The target is the C1q domain-containing protein of Potamilus streckersoni.

Target sequence: MAGVCCITPPQDERGYSLKGVKRSPVVPKVAFTATISNTLSGLNNLGQPLVFDDVHLNIGNGYNKQSGLFLAPVSGLYLILMTISTDYSTGPDVVVVRNGSRLCATIPSMNDHLYAGSPCNVIVQLMQGDEVWAKVYSRFATDRIRDGMWSTFSVALLSMDGSTSS

Starting binder sequence: DAEEEFQEAVREAEENGGANYSIEEVKELAENAEDDDDDAFFKRRQRRRAVRMLEEGKMTTAEAVAQIKLI

This is the structural model for those sequences.
């Protein structure tokens, strides 16, 4: 496969020939941070993706704000950060999953008279094509997730998989 | 949709005597529900939330039974 057809060797940009010189693999920048545009309510479904529709950063285009899925563009070590703040509700529970397998979870306070923020943070190995998303466990129309800076979802590549010589 | 599914489950619960459960019977129903291990912890939490809403008068008995069975 001609996966490098569109990027010329640096010698073309600088006038030097680099024939015969091994090149380090390009390590792509992969990172997204997204929040929620409006406080979400009516989350009366078990297991549906939570969509963070207000995307602040999406380097590498791994996050799809329509589906709520992050697709890992390369294999490597990733940092995953999620904070869920409830809005005067005792739910929902939200779980970060990789291909459906649970990585970490937020569990809100059972006190529906306050705002409560819960983090779910993890460093994980992902394979290229792995799906990372926030799975909502909600069965009550009164469940609310607070918008804006109060509920955030981020994923960042820390290092590319070490199976290559880099 | 989820609201239509819930209202249908409420009707089924009423037809099957679910409106006549005591609070203690609803708690037992929630505690005895069988789950696979994948989601069991989170499903049990949602069932406890239904029981709590019943206790607080925020749900009818039939609604709580319906929720527990749907979870």
């Amino acid at each position: 496969m001609a996966g490098v057809c569109c990027i010329t060797p640096p010698q073309d940009e600088r006038g030097y020939s680099l024939k015969g010189v091994k090149r380090s693999p390009v390590v792509p920048k992969v990172a997204f941070t997204a929040t929620i545009s409006n406080t979400l309510s009516g989350l009366n479904n078990l297991g549906q993706p939570l969509v963070f529709d207000d995307v602040h950063l999406n380097i590498g285009n791994g996050y799809n704000k329509q589906s709520g899925l992050f697709l890992a563009p390369v294999s490597g070590l990733y940092l995953i950060l999620m904070t869920i703040s409830t809005d005067y509700s005792t739910g929902p529970d939200v779980v970060v999953v990789r291909n459906g397998s649970r990585l970490c979870a937020t569990i809100p306070s059972m006190n529906d008279h306050l705002y409560a923020g819960s983090p779910c943070n993890v460093i994980v190995q992902l394979m290229q094509g792995d799906e990372v998303w926030a799975k909502v466990y909600s069965r009550f129309a009164t469940d609310r997730i607070r918008d804006g800076m109060w509920s955030t979802f981020s994923v960042a590549l820390l290092s590319m998989d070490g199976s290559t010589s880099s | 949709d989820a609201e239509e599914e819930f209202q249908e489950a409420v009707r089924e619960a009423e037809e099957n005597g679910g409106a006549n459960y005591s609070i203690e019977e609803v708690k037992e129903l929630a505690e005895n529900a069988e789950d696979d291990d994948d989601d069991a912890f989170f499903k049990r939490r949602q069932r406890r939330r239904a029981v709590r809403m019943l206790e607080e008068g925020k749900m009818t008995t039939a609604e709580a039974v319906a929720q527990i069975k749907l979870i």

All structures and binding effects described here are computed predictions, not measurements.

Problem: The starting binder is the first template. What follows from changing its glutamine 67 to lysine, in helix 4?

Solution: Predicted binding is about the same, so the template stays. Like glutamine, lysine hydrogen-bonds to the backbone of target Arg139 and rests against Arg139 and Phe140. A long side chain with a hydrogen-bond donor seems able to do the same job.

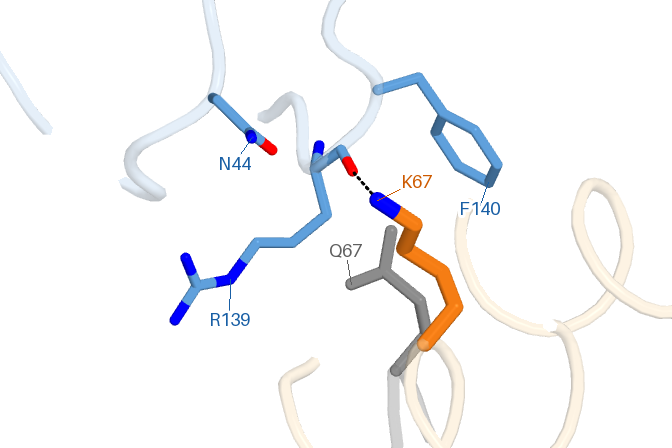
Glutamine 67 to lysine near target Arg139 and Phe140, with the old side chain gray, the new one orange and target residues blue. In every panel, a dashed line is a polar contact in that particular model; the description keeps to bonds found in a majority of the models.

Problem: What does arginine 49 to proline do in binder helix 3?

Solution: It is predicted to weaken binding. Arg49 hydrogen-bonds to target Thr90, lies against Phe140 and forms a salt bridge with Asp143. The proline design cannot be placed reliably. Proline lacks a backbone NH and probably distorts this central helix, so the result need not mean that arginine is required.

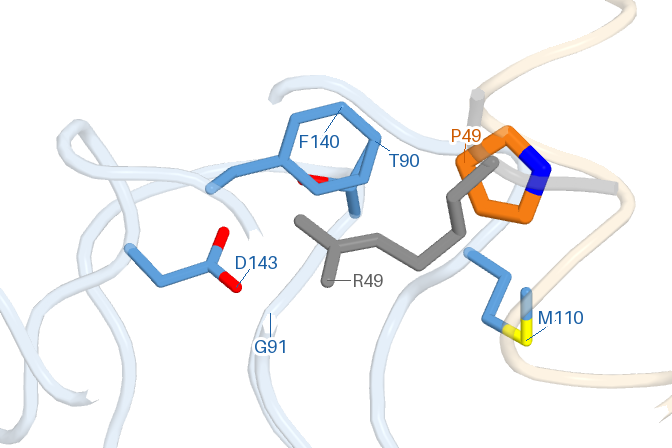
Arginine 49 to proline near target Thr90, Phe140 and Asp143.

Problem: How does the binder fare with aspartate 37 to glutamine and alanine 50 to tryptophan, both in helix 3?

Solution: It comes out behind in the prediction. In the template, Asp37 only grazes target Arg102, while Ala50 sits against target Phe140. Tryptophan may be too bulky for that spot, but the new binding geometry is uncertain and neither edit is tested alone.

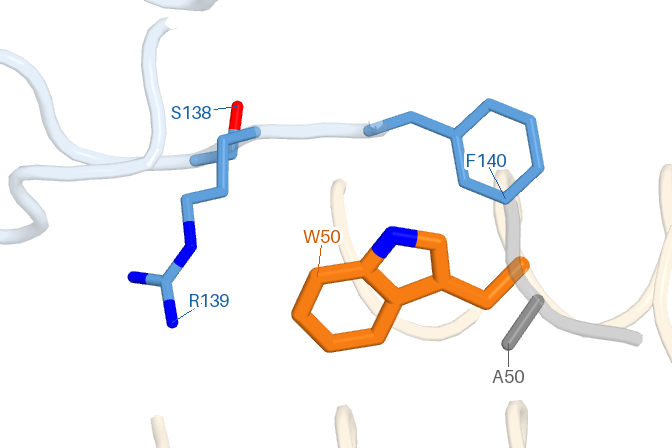
Alanine 50 to tryptophan near target Arg139 and Phe140.

Problem: What is the effect of phenylalanine 42 to asparagine, in binder helix 3?

Solution: Expected affinity hardly moves, and the template is kept. Phe42 covers target Asp93, Val95, Arg102, Ala105 and Tyr137. Asparagine reaches only Asp93 and Tyr137 but adds a hydrogen bond to Tyr137, which may offset the lost nonpolar contact.

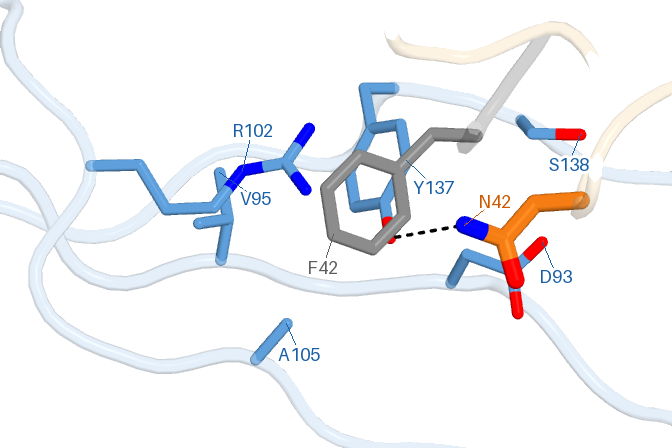
Phenylalanine 42 to asparagine near target Asp93, Val95 and Tyr137.

Problem: What happens with alanine 2 to valine, phenylalanine 42 to tyrosine and arginine 49 to methionine?

Solution: This design is a poorer predicted binder, with no dependable placement. Ala2, in helix 1, touches target Asn44 in the template. Methionine cannot make Arg49's salt bridge, and tyrosine brings a hydroxyl to a partly nonpolar patch, but no single edit can be blamed.

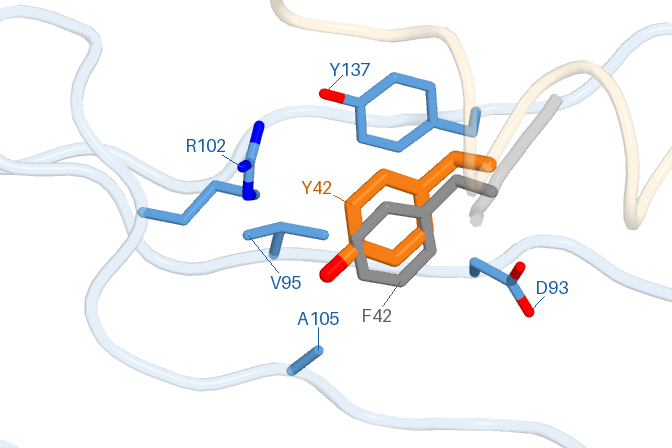
Phenylalanine 42 to tyrosine near target Asp93, Val95 and Tyr137.

Problem: How does the binder respond to arginine 49 to lysine with alanine 50 to phenylalanine?

Solution: The modelled interface deteriorates sharply, and the new contacts cannot be established. Both template residues touch target Phe140. Lysine preserves the charge at 49, whereas phenylalanine adds considerable bulk at 50. Crowding would fit the earlier tryptophan design too, though it remains an inference.

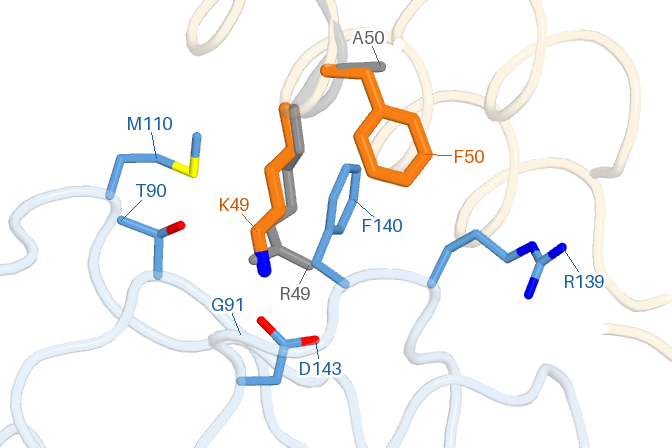
Arginine 49 to lysine and alanine 50 to phenylalanine, laid onto the template's pose near target Phe140 and Asp143.

Problem: What comes of glutamate 3 to arginine, aspartate 37 to arginine and glutamine 67 to leucine?

Solution: Together they are expected to reduce affinity. Binder Glu3 and Asp37 only brush target Asn44 and Arg102, respectively. Arginine at 37 might repel Arg102, and leucine cannot make Gln67's hydrogen bond to the target's Arg139 backbone. With the design's position unresolved, these are only possibilities.

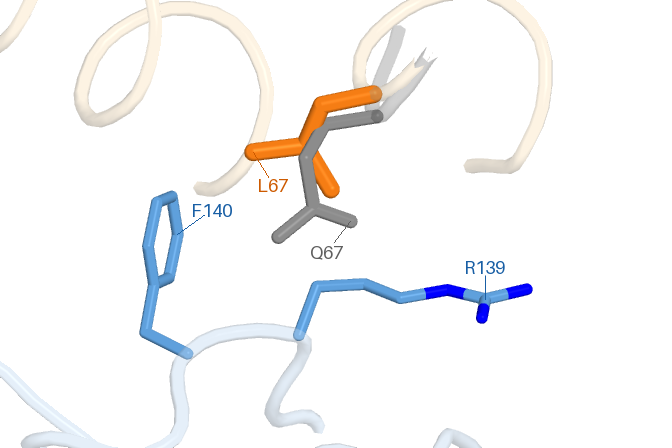
Glutamine 67 to leucine near target Arg139 and Phe140.

Problem: What if phenylalanine 42 to asparagine joins arginine 49 to methionine and glutamine 67 to valine?

Solution: The design falls far behind in the prediction and finds no convincing fit. Asn42 is tolerated alone, which points to the other edits or the combination. Those edits remove the side-chain groups that bond to target Thr90, Asp143 and the Arg139 backbone, perhaps too much to lose at once.

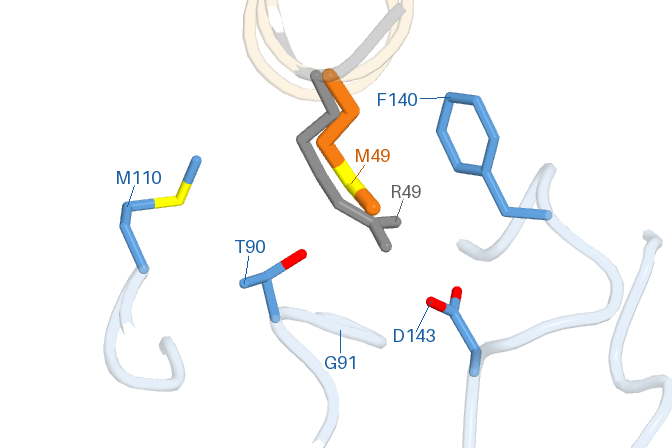
Arginine 49 to methionine, laid onto the template's pose near target Thr90, Phe140 and Asp143.

Problem: How do methionine 53 to proline and glutamine 67 to asparagine affect the binder?

Solution: They are predicted to weaken binding, and the arrangement of the complex is uncertain. Met53, in helix 3, and Gln67 both lean on target Phe140. Proline may disturb the helix, and the shorter asparagine may not reach the target's Arg139 backbone. Their effects cannot be separated.

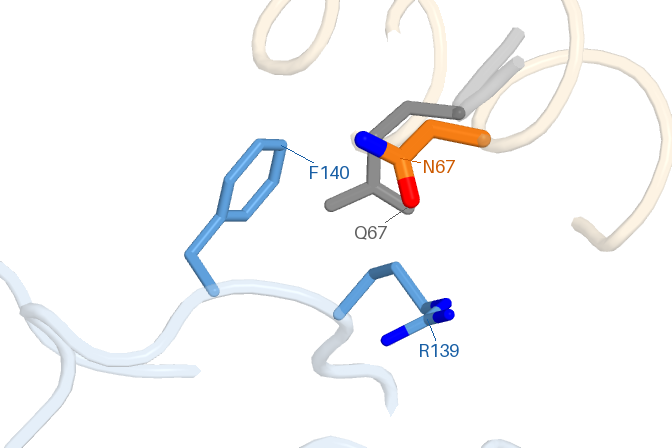
Glutamine 67 to asparagine near target Arg139 and Phe140.

Problem: What results from aspartate 37 to glutamate and glutamine 46 to lysine, both in helix 3?

Solution: The modelled interface improves greatly, and this design becomes the template. Gln46 hydrogen-bonds to target Asp93 and the Tyr137 backbone. Lys46 instead bonds to the Gly91 backbone and lies along Met110, Ser138, Arg139 and Phe140. Its positive charge plausibly suits the nearby Asp93 and Asp143.

Binder Asp38 also gains a salt bridge to target Lys135, while binder Arg49 loses its bridge to Asp143. Glu37 makes no lasting target contact, so lysine is the likelier contributor, although no design isolates it.

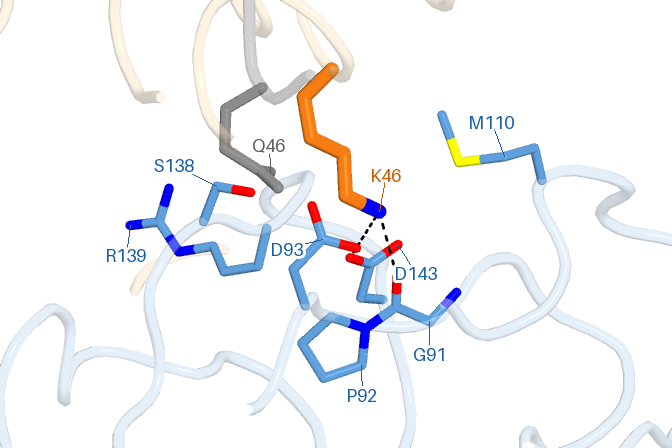
Glutamine 46 to lysine near target Gly91, Asp93 and Asp143.

Problem: On this template, what do aspartate 1 to threonine and aspartate 38 to lysine do?

Solution: They are expected to reduce affinity substantially. Binder position 1 only skims the target either way. Asp38, in helix 3, forms a salt bridge with target Lys135 and hydrogen-bonds to Tyr137, whereas Lys38 keeps only the backbone hydrogen bond to Arg102. A positive charge near Lys135 and Arg102 is a plausible cause, though the edits come together.

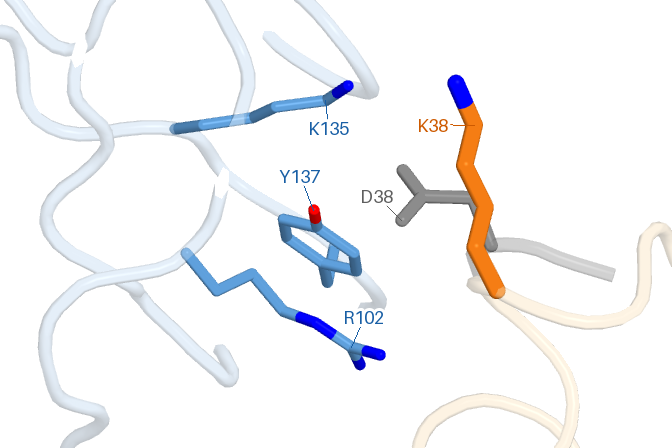
Aspartate 38 to lysine near target Arg102, Lys135 and Tyr137.

Problem: How does helix 3 take aspartate 39 to glutamate, phenylalanine 42 to isoleucine and lysine 43 to arginine?

Solution: The result is a much poorer predicted binder whose placement is unreliable. All of these template residues lie by target Tyr137, Lys43 only loosely, and Phe42 also covers Asp93, Val95 and Ala105. The edits preserve charge, so shape may matter, but the contacts do not reveal the cause.

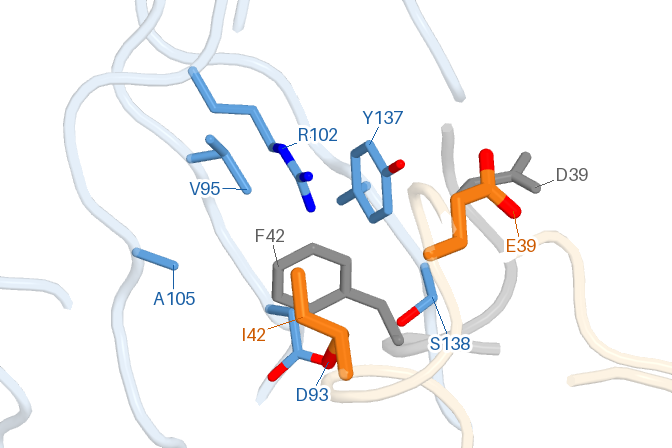
Phenylalanine 42 to isoleucine and aspartate 39 to glutamate near target Asp93, Val95 and Tyr137.

Problem: What follows when phenylalanine 42, arginine 45 and leucine 70 all change to glutamate?

Solution: Predicted binding weakens greatly, with no trustworthy model of the complex. Arg45, in helix 3, forms a salt bridge with target Asp93, which Phe42 also touches. Leu70, in helix 4, makes a backbone hydrogen bond to target Arg139. Glutamates at 42 and 45 would probably repel Asp93, though individual contributions are unknown.

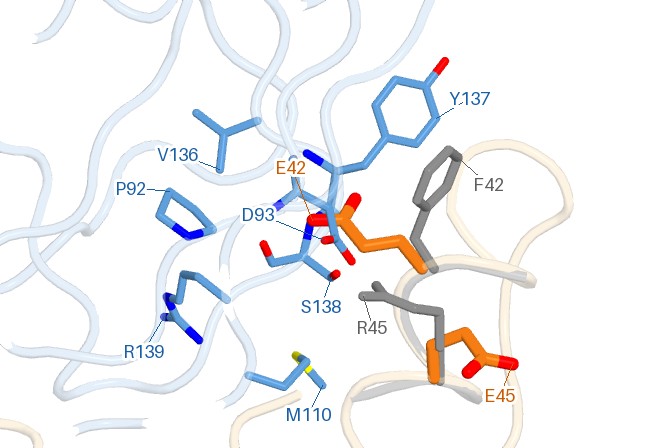
Phenylalanine 42 to glutamate and arginine 45 to glutamate, laid onto the template's pose near target Asp93 and Tyr137.

Problem: What does alanine 2 to valine do by itself?

Solution: It is predicted to strengthen binding and is carried forward. Ala2 touches target Gly42 and Ala141, and valine keeps these contacts while reaching Arg139. Its extra methyl groups probably fill the space between the target's loops better. The earlier design containing Val2 had other edits and a different template.

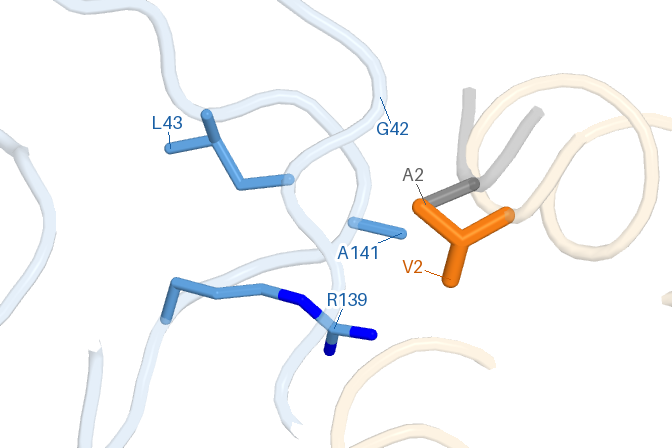
Alanine 2 to valine near target Gly42, Arg139 and Ala141.

Problem: What is the effect of glutamate 3 to arginine with aspartate 39 to tyrosine?

Solution: The pair comes out far behind in the prediction. Arg3 hydrogen-bonds to target Ser41 and rests on Gly42, which Glu3 only grazes. Tyr39 keeps Asp39's contact with target Tyr137 and adds a hydrogen bond to Lys135. However, binder Lys46 loses a salt bridge to target Asp93, and binder Phe6 leaves target Thr142. Those losses may outweigh the local gains.

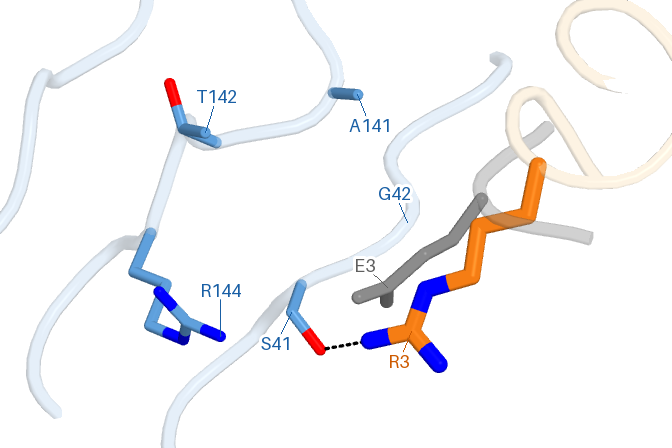
Glutamate 3 to arginine near target Ser41 and Gly42.

Problem: What happens when glutamate 3 to arginine and aspartate 39 to tyrosine are joined by arginine 49 to valine?

Solution: This is a better predicted binder than the template and replaces it. Arg3 again bonds to target Ser41, and Tyr39 lies against Lys135 and Tyr137. Val49 gives up arginine's contacts with target Met110 but keeps Phe140, and binder Lys46 retains its bridge to Asp93.

Only valine distinguishes this design from the previous one, so it accounts for the reversal in this setting. With Lys46 now near the target's acidic residues, a compact, uncharged neighbour may suit it better than arginine.

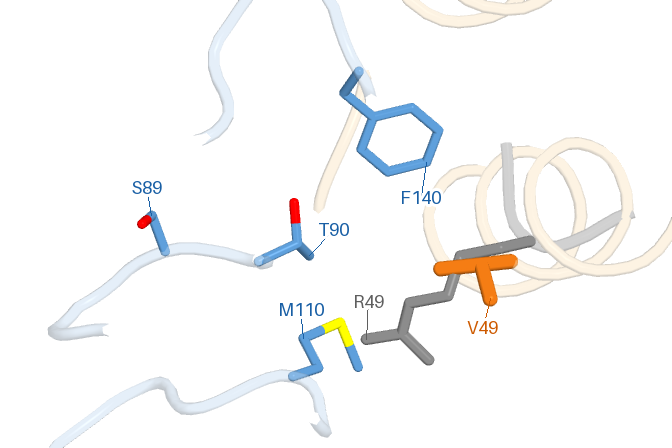
Arginine 49 to valine near target Met110 and Phe140.

Problem: How does tyrosine 39 to tryptophan affect the new template?

Solution: It is expected to reduce affinity, so tyrosine stays. Tryptophan keeps the contacts with target Lys135 and Tyr137 and extends to Leu46 and Gly47. The contacts do not explain the decline, and touching more of the target is no guarantee of a better prediction.

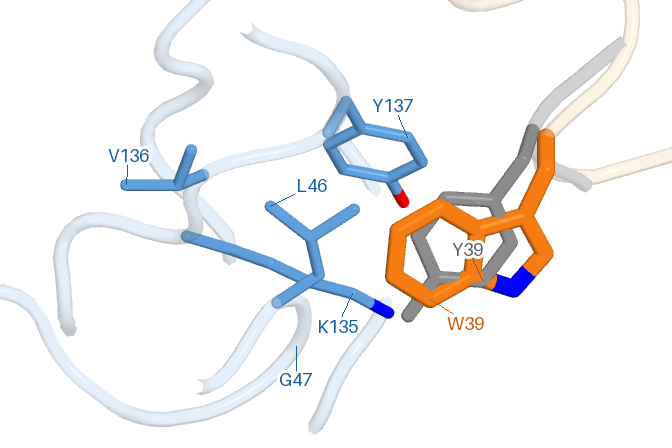
Tyrosine 39 to tryptophan near target Leu46, Gly47, Lys135 and Tyr137.

Problem: What does lysine 58 to glutamine do in the binder loop after helix 3?

Solution: Predicted binding is essentially unchanged, and the template stands. Lys58 forms a salt bridge with target Asp112, whereas glutamine has no persistent target contact. The bridge apparently adds little, perhaps because water competes for it.

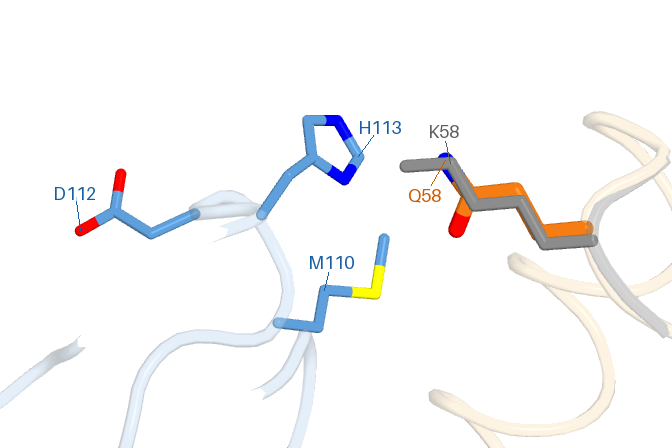
Lysine 58 to glutamine near target Asp112.

The best design overall carries Val2, Arg3, Glu37, Tyr39, Lys46 and Val49. It is a far better predicted binder than the start, and its interface is modelled with confidence.

Final binder sequence: DVREEFQEAVREAEENGGANYSIEEVKELAENAEDDEDYAFFKRRKRRVAVRMLEEGKMTTAEAVAQIKLI

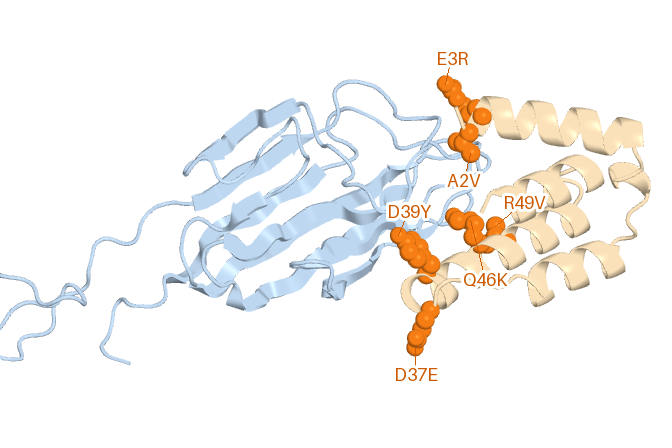
The final complex, with the target pale blue, the binder pale orange and side chains that differ from the start as orange spheres.

The predictions favor a binder whose helix 3 matches the target's charges: Arg45 and Lys46 facing target Asp93, Lys46 also reaching Asp143, and Asp38 facing target Arg102 and Lys135. Binder Phe42 covers the patch around target Val95 and Tyr137, though asparagine is tolerated in the starting design. Around target Phe140, the favored arrangement is compact Val49 and Ala50, flanked by Met53 and a long hydrogen-bond donor at 67. Valine at binder position 2 suits the target's loops, while Arg3 and Tyr39 come out ahead only alongside Val49.

The predictions argue against proline in helix 3 and tryptophan at 39. On the weaker evidence of combined edits, they also disfavor large rings at 50, a positive charge at 38 and acidic side chains facing target Asp93.